Interviewer: The target is an AsnC family transcriptional regulator from Bacteroidota.

Target sequence: MLKNLDETDFKIIRLLQKNAKSTIKELADQLNLSNTPVFDRIKRLEKKGVITGYTAKINRDAVGLNLMAFCTLTLKGHRAEYLEDFQREVNELIEVVECYHLTGTFDYLLKVLVRDMADYQEFITKKLTKLSNIGKVQSSFVLTELKNETTLPHNVV

Starting minibinder sequence: SEEREREIVSKAFKAGWFLYKEAREESKRKIVNLGAMTKEEMIERLTKKGGYDEKELREIFSFIKGSNFSETMNKVIDLQMRLSQ

In silico complex, binder last:
Amino acid sequence: MLKNLDETDFKIIRLLQKNAKSTIKELADQLNLSNTPVFDRIKRLEKKGVITGYTAKINRDAVGLNLMAFCTLTLKGHRAEYLEDFQREVNELIEVVECYHLTGTFDYLLKVLVRDMADYQEFITKKLTKLSNIGKVQSSFVLTELKNETTLPHNVV
Amino acid sequence: SEEREREIVSKAFKAGWFLYKEAREESKRKIVNLGAMTKEEMIERLTKKGGYDEKELREIFSFIKGSNFSETMNKVIDLQMRLSQ
Repeated sequence: MLKNLDETDFKIIRLLQKNAKSTIKELADQLNLSNTPVFDRIKRLEKKGVITGYTAKINRDAVGLNLMAFCTLTLKGHRAEYLEDFQREVNELIEVVECYHLTGTFDYLLKVLVRDMADYQEFITKKLTKLSNIGKVQSSFVLTELKNETTLPHNVV
Repeated sequence: SEEREREIVSKAFKAGWFLYKEAREESKRKIVNLGAMTKEEMIERLTKKGGYDEKELREIFSFIKGSNFSETMNKVIDLQMRLSQ
């Protein structure tokens, strides 16, 4: 997956990460380019899988999702079938907005969004306990989101 | 008994929610270390600000045996996991 990206490609990526609603004209003006080469570069970045998508950033408290938790967990067994079952099952849980397979003491890290502790208790009761081969579970509740940066590190260029 | 355990878990989640909400609001103005909040600090906040009965809280904490918020809530979660099997 080598992308052969140049300096202009990285500038486009950074500008889109700051404001994905930027028009082609706005981007072209900032880059001192005409519209066509900017449009073509964006389409190529999308086709190559460098740009994987666009999303709105949402204030979770504004939509009533007031509890964010990180769950670390282990599986009781690590046969490939068990890993495949877990991964399929966890992908069906709408409360789980991120899931990472880890090296180290825990096998998985889950980011969970719910309305409150009653919802979290229900999530544990009806969903988490039903996952195949689940072992040890540890929860950490988020107080403050100090940094949630999506912009790539400045030394990419 | 299992009925008592379910009652304790339910009450502990409600108390945990109160502490968590208060800590989140407070954290907008100063640094708050909710995870390290001791059992005595939790009881004090719950009684003085949450309207909880101290005797009832001490019964819950004596059963759960968590020394701080993080340990307490994870022990509550462990108990909930066991009760849900």

Designer: Every structure here is predicted, and every outcome comes from comparing computed interfaces, so nothing is measured.

Interviewer: Does I77F, in the binder's fourth helix, disrupt association with the target?

Designer: Yes, the predicted association is badly disrupted. The binder's I77 rests against the target's I124, and with phenylalanine there is no reliable placement of the binder at all. A rigid aromatic ring may be too bulky for this spot. The starting design remains the current lead.

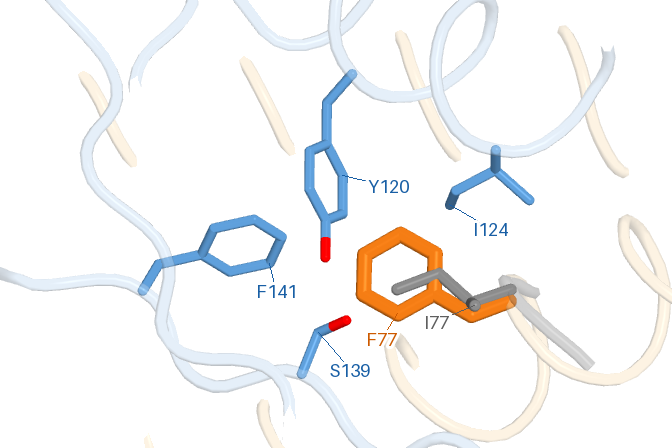
I77F, with the old side chain in gray, the new one in orange, and target residues Y120, I124, S139 and F141 in blue. These views use one predicted model apiece and draw its polar contacts as dashes; the text goes by what most predictions agree on, which may be fewer bonds.

Interviewer: If the D78E candidate were built, would it beat the current lead?

Designer: Probably not; they are predicted to be about even. D78, also on helix 4, only grazes the target's V137, and the longer glutamate keeps the charge without finding a stable partner. D78 stays.

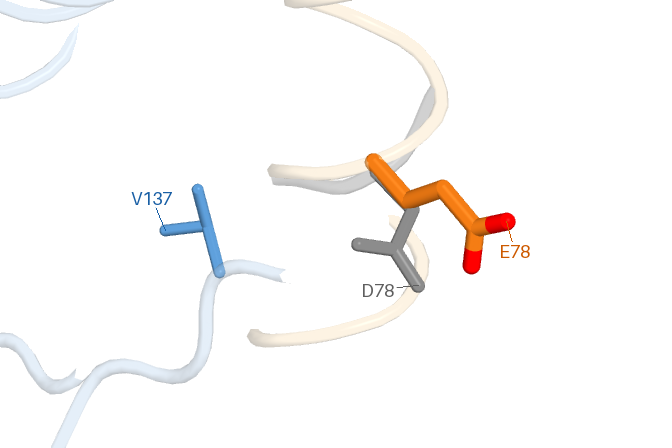
D78E beside the target's V137.

Interviewer: In what direction, if any, would Q80A move binding?

Designer: Upward, in the prediction. On helix 4, Q80 hydrogen-bonds to the target's Q121 and T125 and lies against Q121 and I124, whereas alanine just brushes T125. Nearby, the binder's M81 gains contact with the target's V137, and its S84 loses contact with the target's T129. Removing a long polar side chain may let the helix settle better, even at the cost of hydrogen bonds. Q80A is carried forward.

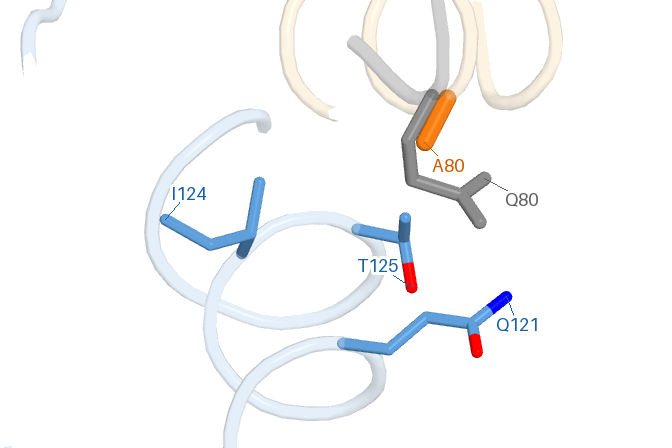
Q80A with target residues Q121, I124 and T125.

Interviewer: Is binding better after R24Y/N74D, or not?

Designer: It is predicted to be far worse. R24, on helix 1, forms a salt bridge with the target's D61, hydrogen-bonds to its N66 backbone and leans on its L143. N74, on helix 4, touches the target's Q138 and hydrogen-bonds to its S139 backbone. The candidate has no dependable bound arrangement. Tyrosine removes a positive charge and aspartate removes a hydrogen-bond donor, so either could be responsible. Neither is kept.

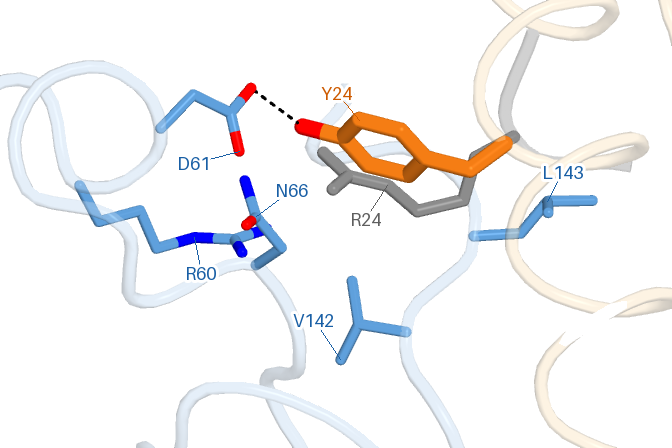
R24Y with target residues R60, D61, N66, V142 and L143.

Interviewer: Does the S10T candidate hold onto the target as well as before?

Designer: Yes, about as well, as modelled. S10 on helix 1 has no lasting contact, while threonine hydrogen-bonds to the target's Q121. The binder's M73 also picks up the target's F141, and its S84 bonds to the target's T129. These added contacts bring no clear advantage, so the current lead is unchanged.

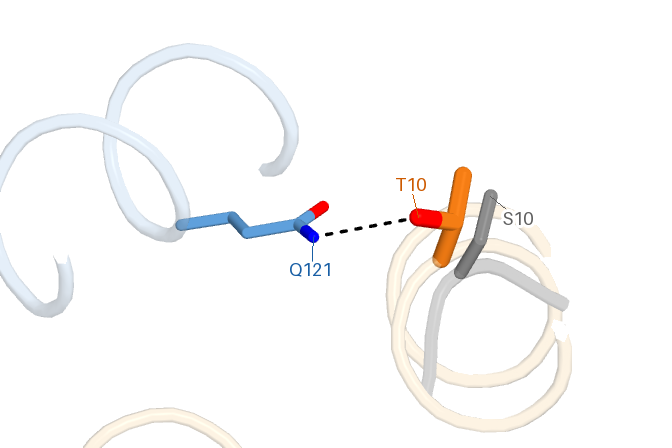
S10T beside the target's Q121.

Interviewer: Does G16A/S84A disrupt the association?

Designer: No, it is predicted to promote it. G16 on helix 1 hardly reaches the target's M117, but alanine's methyl group sits against it. On helix 4, A84 gives up serine's hydrogen bond to the backbone of the target's T125 while still touching that residue. Alanine also favors helices more than glycine or serine does, which could help at both sites. The credit cannot be divided, and both join the current lead.

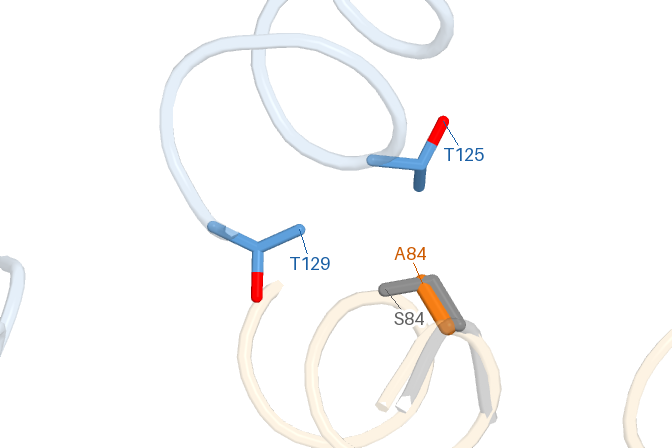
S84A with target residues T125 and T129.

Interviewer: Would an R24K candidate outdo the current lead?

Designer: Probably not; their computed binding is about level. Lysine keeps the salt bridge to the target's D61 and the bond to its N66 backbone. It loses arginine's packing and backbone bond with the target's L143, but also avoids a close approach to the target's positively charged R60. Those effects may cancel. R24 stays.

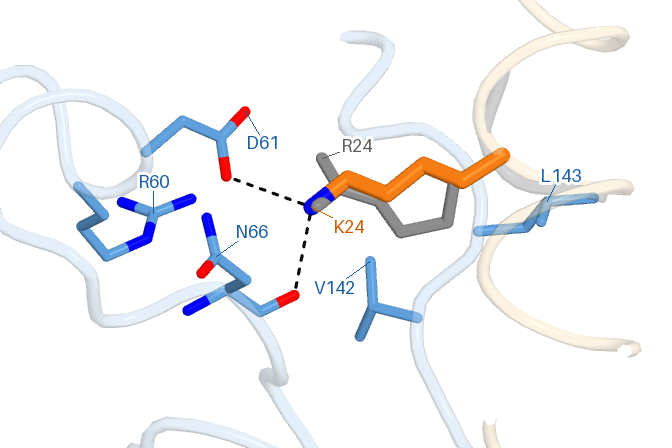
R24K with target residues R60, D61, N66, V142 and L143.

Interviewer: Which way, if at all, would N74L move binding?

Designer: Downward, by the prediction. Leucine cannot make asparagine's side-chain hydrogen bond to the backbone of the target's S139, and it loses the neighboring Q138 too. The binder's M73 gains the target's F141, but its I77 comes away from the target's I124. This target strand seems to want a polar partner for its backbone, and N74 is retained.

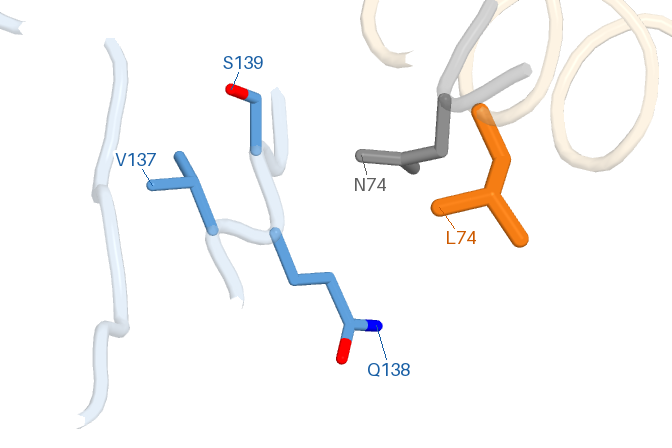
N74L with target residues V137, Q138 and S139.

Interviewer: Is binding better after S10T/W17D, or not?

Designer: Better, yes, as predicted. On helix 1, T10 turns a faint contact with the target's Q121 into a hydrogen bond. W17 lies across the target's L67, D116 and M117; aspartate keeps the M117 contact and adds a hydrogen bond to its backbone, despite sitting near the like-charged D116. S10T alone made little difference earlier, which points toward D17 or the combination, although W17D is never seen alone. Both are carried forward.

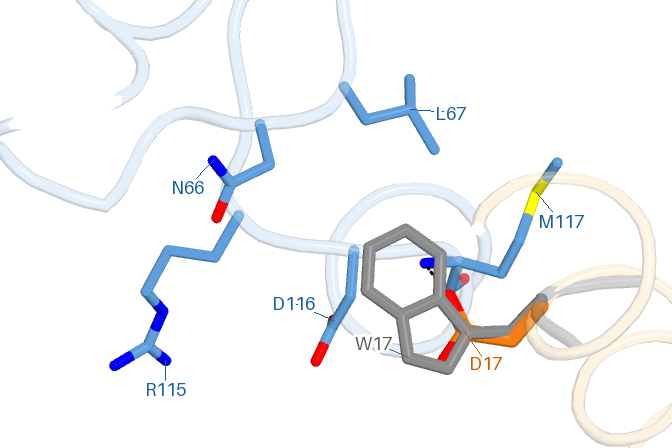
W17D with target residues N66, L67, R115, D116 and M117.

Interviewer: Does the F13H candidate hold on as well as the current lead?

Designer: No, its predicted hold is much weaker. F13, on helix 1, nestles against the target's M117 and Q121. Histidine touches both as well, and the binder's V9 even gains Q121, so the contacts do not explain the drop. Perhaps a more polar ring is a poor match for methionine. F13 stays.

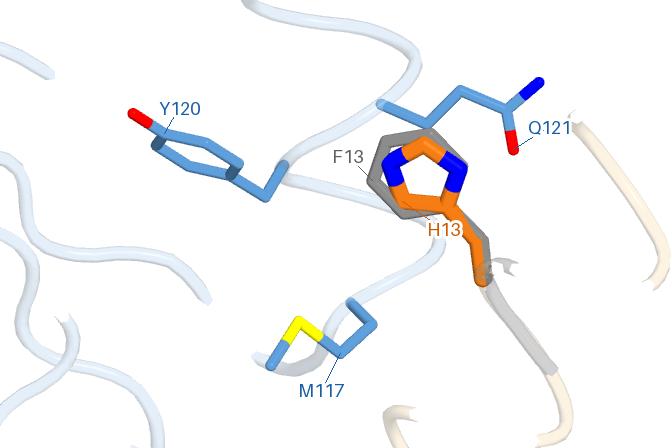
F13H with target residues M117, Y120 and Q121.

Interviewer: Does M73L/I77M disrupt association with the target?

Designer: Yes, severely, in the model. On helix 4, M73 skims the target's F141, while leucine meets both M117 and F141. At binder position 77, methionine keeps the target's I124 and adds Y120, S139 and F141. Elsewhere, though, the binder's T10, F13 and M81 lose the target's Q121, M117 and I124, respectively. The new packing may shift the rest of the interface out of place. Neither substitution can be blamed alone, and both are dropped.

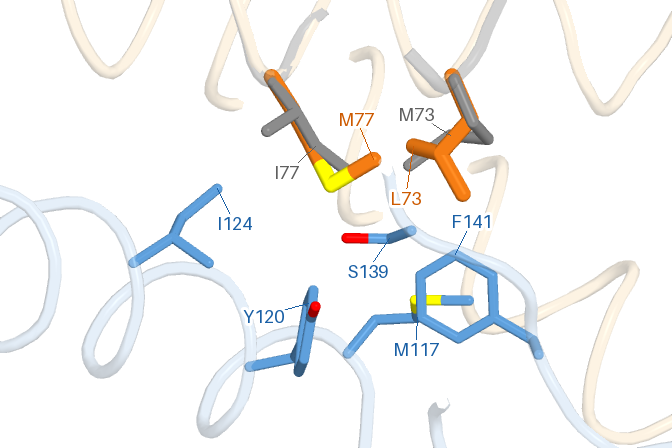
M73L/I77M with target residues M117, Y120, I124, S139 and F141.

Interviewer: Assuming the I31P candidate were built, would it beat the current lead?

Designer: Most likely, yes, going by the prediction. Position 31 lies in a binder loop, and neither isoleucine nor proline makes a stable target contact, so the contacts offer no explanation. Proline restricts the backbone and might steady a useful loop shape. I31P joins the current lead.

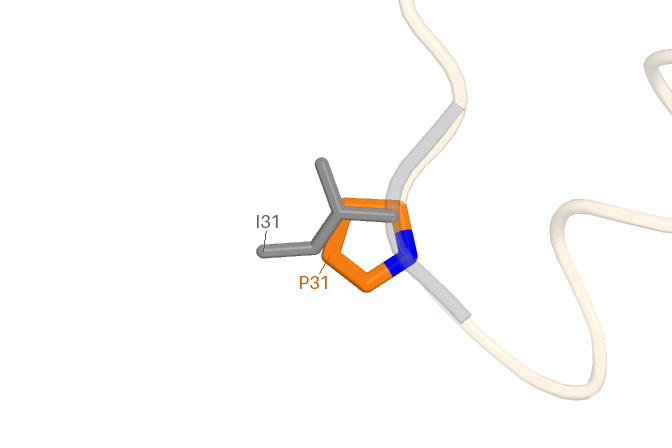
I31P, with no target residue near enough to be drawn.

Interviewer: In what direction, if any, would F13A move binding?

Designer: Sharply downward, as computed. Alanine scarcely reaches the target's M117 and Q121, which the phenyl ring covers. The binder's T10, A16 and N74 also lose their respective contacts with the target's Q121, M117 and Q138, although its I77 gains the target's Y120. The ring appears to help seat the surrounding interface, and it is kept.

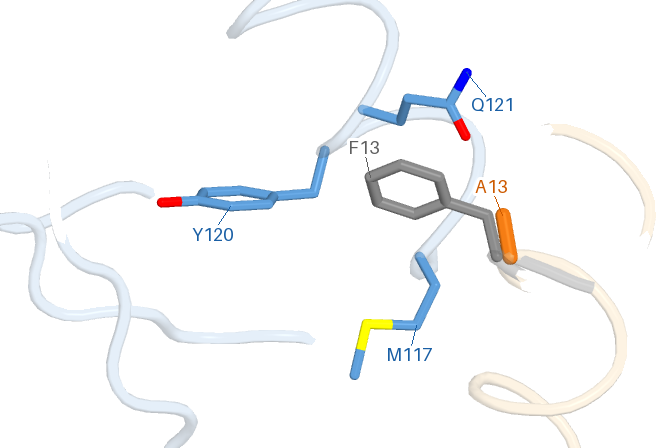
F13A with target residues M117, Y120 and Q121.

Interviewer: Is binding better after F13Y, or not?

Designer: No, it is expected to be far worse. Tyrosine meets the target's M117 and Q121 just as phenylalanine does, so the contacts leave this unexplained. Its hydroxyl may be costly to bury or accommodate. Together with histidine and alanine, this suggests the site needs a sizeable, wholly nonpolar side chain. F13 stays.

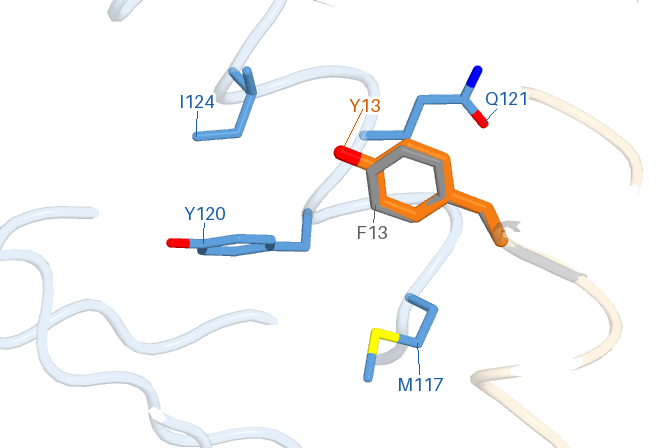
F13Y with target residues M117, Y120, Q121 and I124.

Interviewer: With S27T, does the binder hold on as well as before?

Designer: Yes, the predicted hold is about the same. Serine and threonine both hydrogen-bond from helix 1 to the target's T144, and the extra methyl group seems to add nothing. The current lead keeps S27.

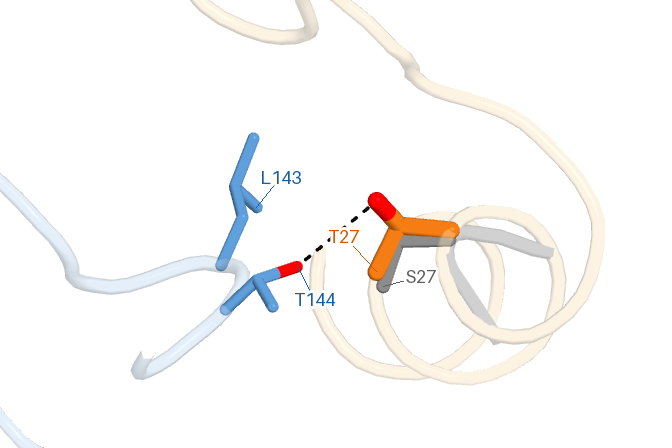
S27T with target residues L143 and T144.

Interviewer: Does A84K disrupt the association?

Designer: Yes, the modelled association weakens. Alanine sits against the target's T125, whereas lysine finds no consistent partner. A long, flexible, charged side chain probably turns toward water and gives up that close fit. A84 stays.

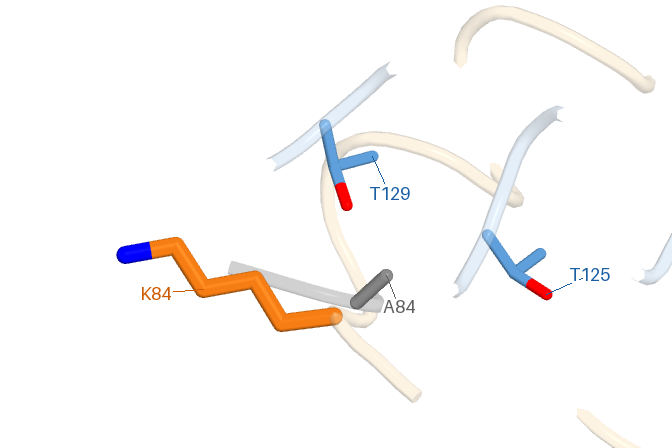
A84K with target residues T125 and T129.

Interviewer: If the A16W/Y20I candidate were built, would it beat the current lead?

Designer: Probably not; it is predicted to fall far short. Y20, on helix 1, spans the target's L67, M117, F141, V142 and L143 and hydrogen-bonds to the V142 backbone. Isoleucine retains only M117 and F141, and tryptophan at binder position 16 loses alanine's contact with M117. The binder's F13 gains the target's I124, and its M73 gains the target's M117 and F141, without making up the difference. Either the missing tyrosine or the bulky tryptophan could be the cause. Neither substitution is kept.

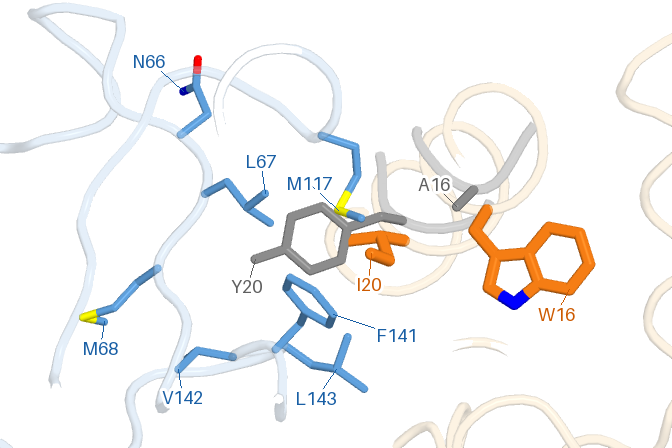
A16W/Y20I with target residues N66, L67, M68, M117, F141, V142 and L143.

Interviewer: Which design comes out best overall?

Designer: The one carrying S10T/G16A/W17D/I31P/Q80A/S84A. Its predicted binding is far better than the starting design's, and its interface is modelled with confidence.

Final sequence: SEEREREIVTKAFKAADFLYKEAREESKRKPVNLGAMTKEEMIERLTKKGGYDEKELREIFSFIKGSNFSETMNKVIDLAMRLAQ

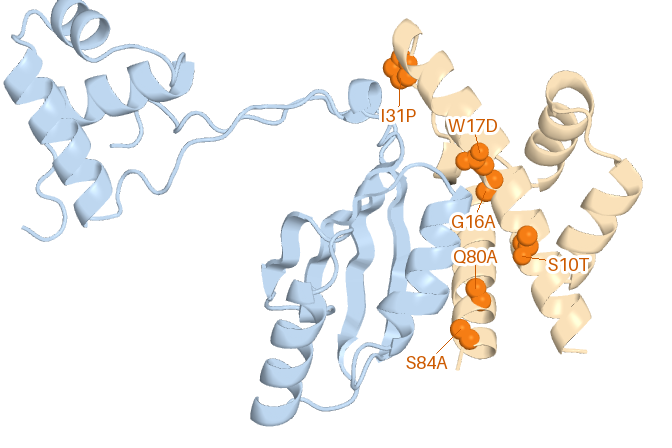
The whole final complex, with the target in pale blue, the binder in pale orange, and side chains that differ from the start as orange spheres.

Interviewer: What does this target want from a binder?

Designer: The predictions favor a first helix that surrounds the target's M117 with F13, A16, D17 and Y20. Phenylalanine at 13 is the clearest requirement. Alanine at 16, a backbone-bonding aspartate at 17 and a broad tyrosine at 20 also fit, though that evidence comes from paired substitutions. Farther along, either arginine or lysine at 24 pairs with the target's D61, and a small hydroxyl side chain at 27 meets its T144. In the following loop, proline is favored at 31, and L34 rests on the target's L143.

On helix 4, the predictions favor asparagine at 74 for the target's S139 backbone, the nonpolar I77 and M81 against its I124, and small side chains at 80 and 84 beside its T125. They argue against shrinking position 13 or making it more polar, and against leucine at 74, phenylalanine at 77 and lysine at 84. They also caution against adding local contacts at the expense of the fit across both helices.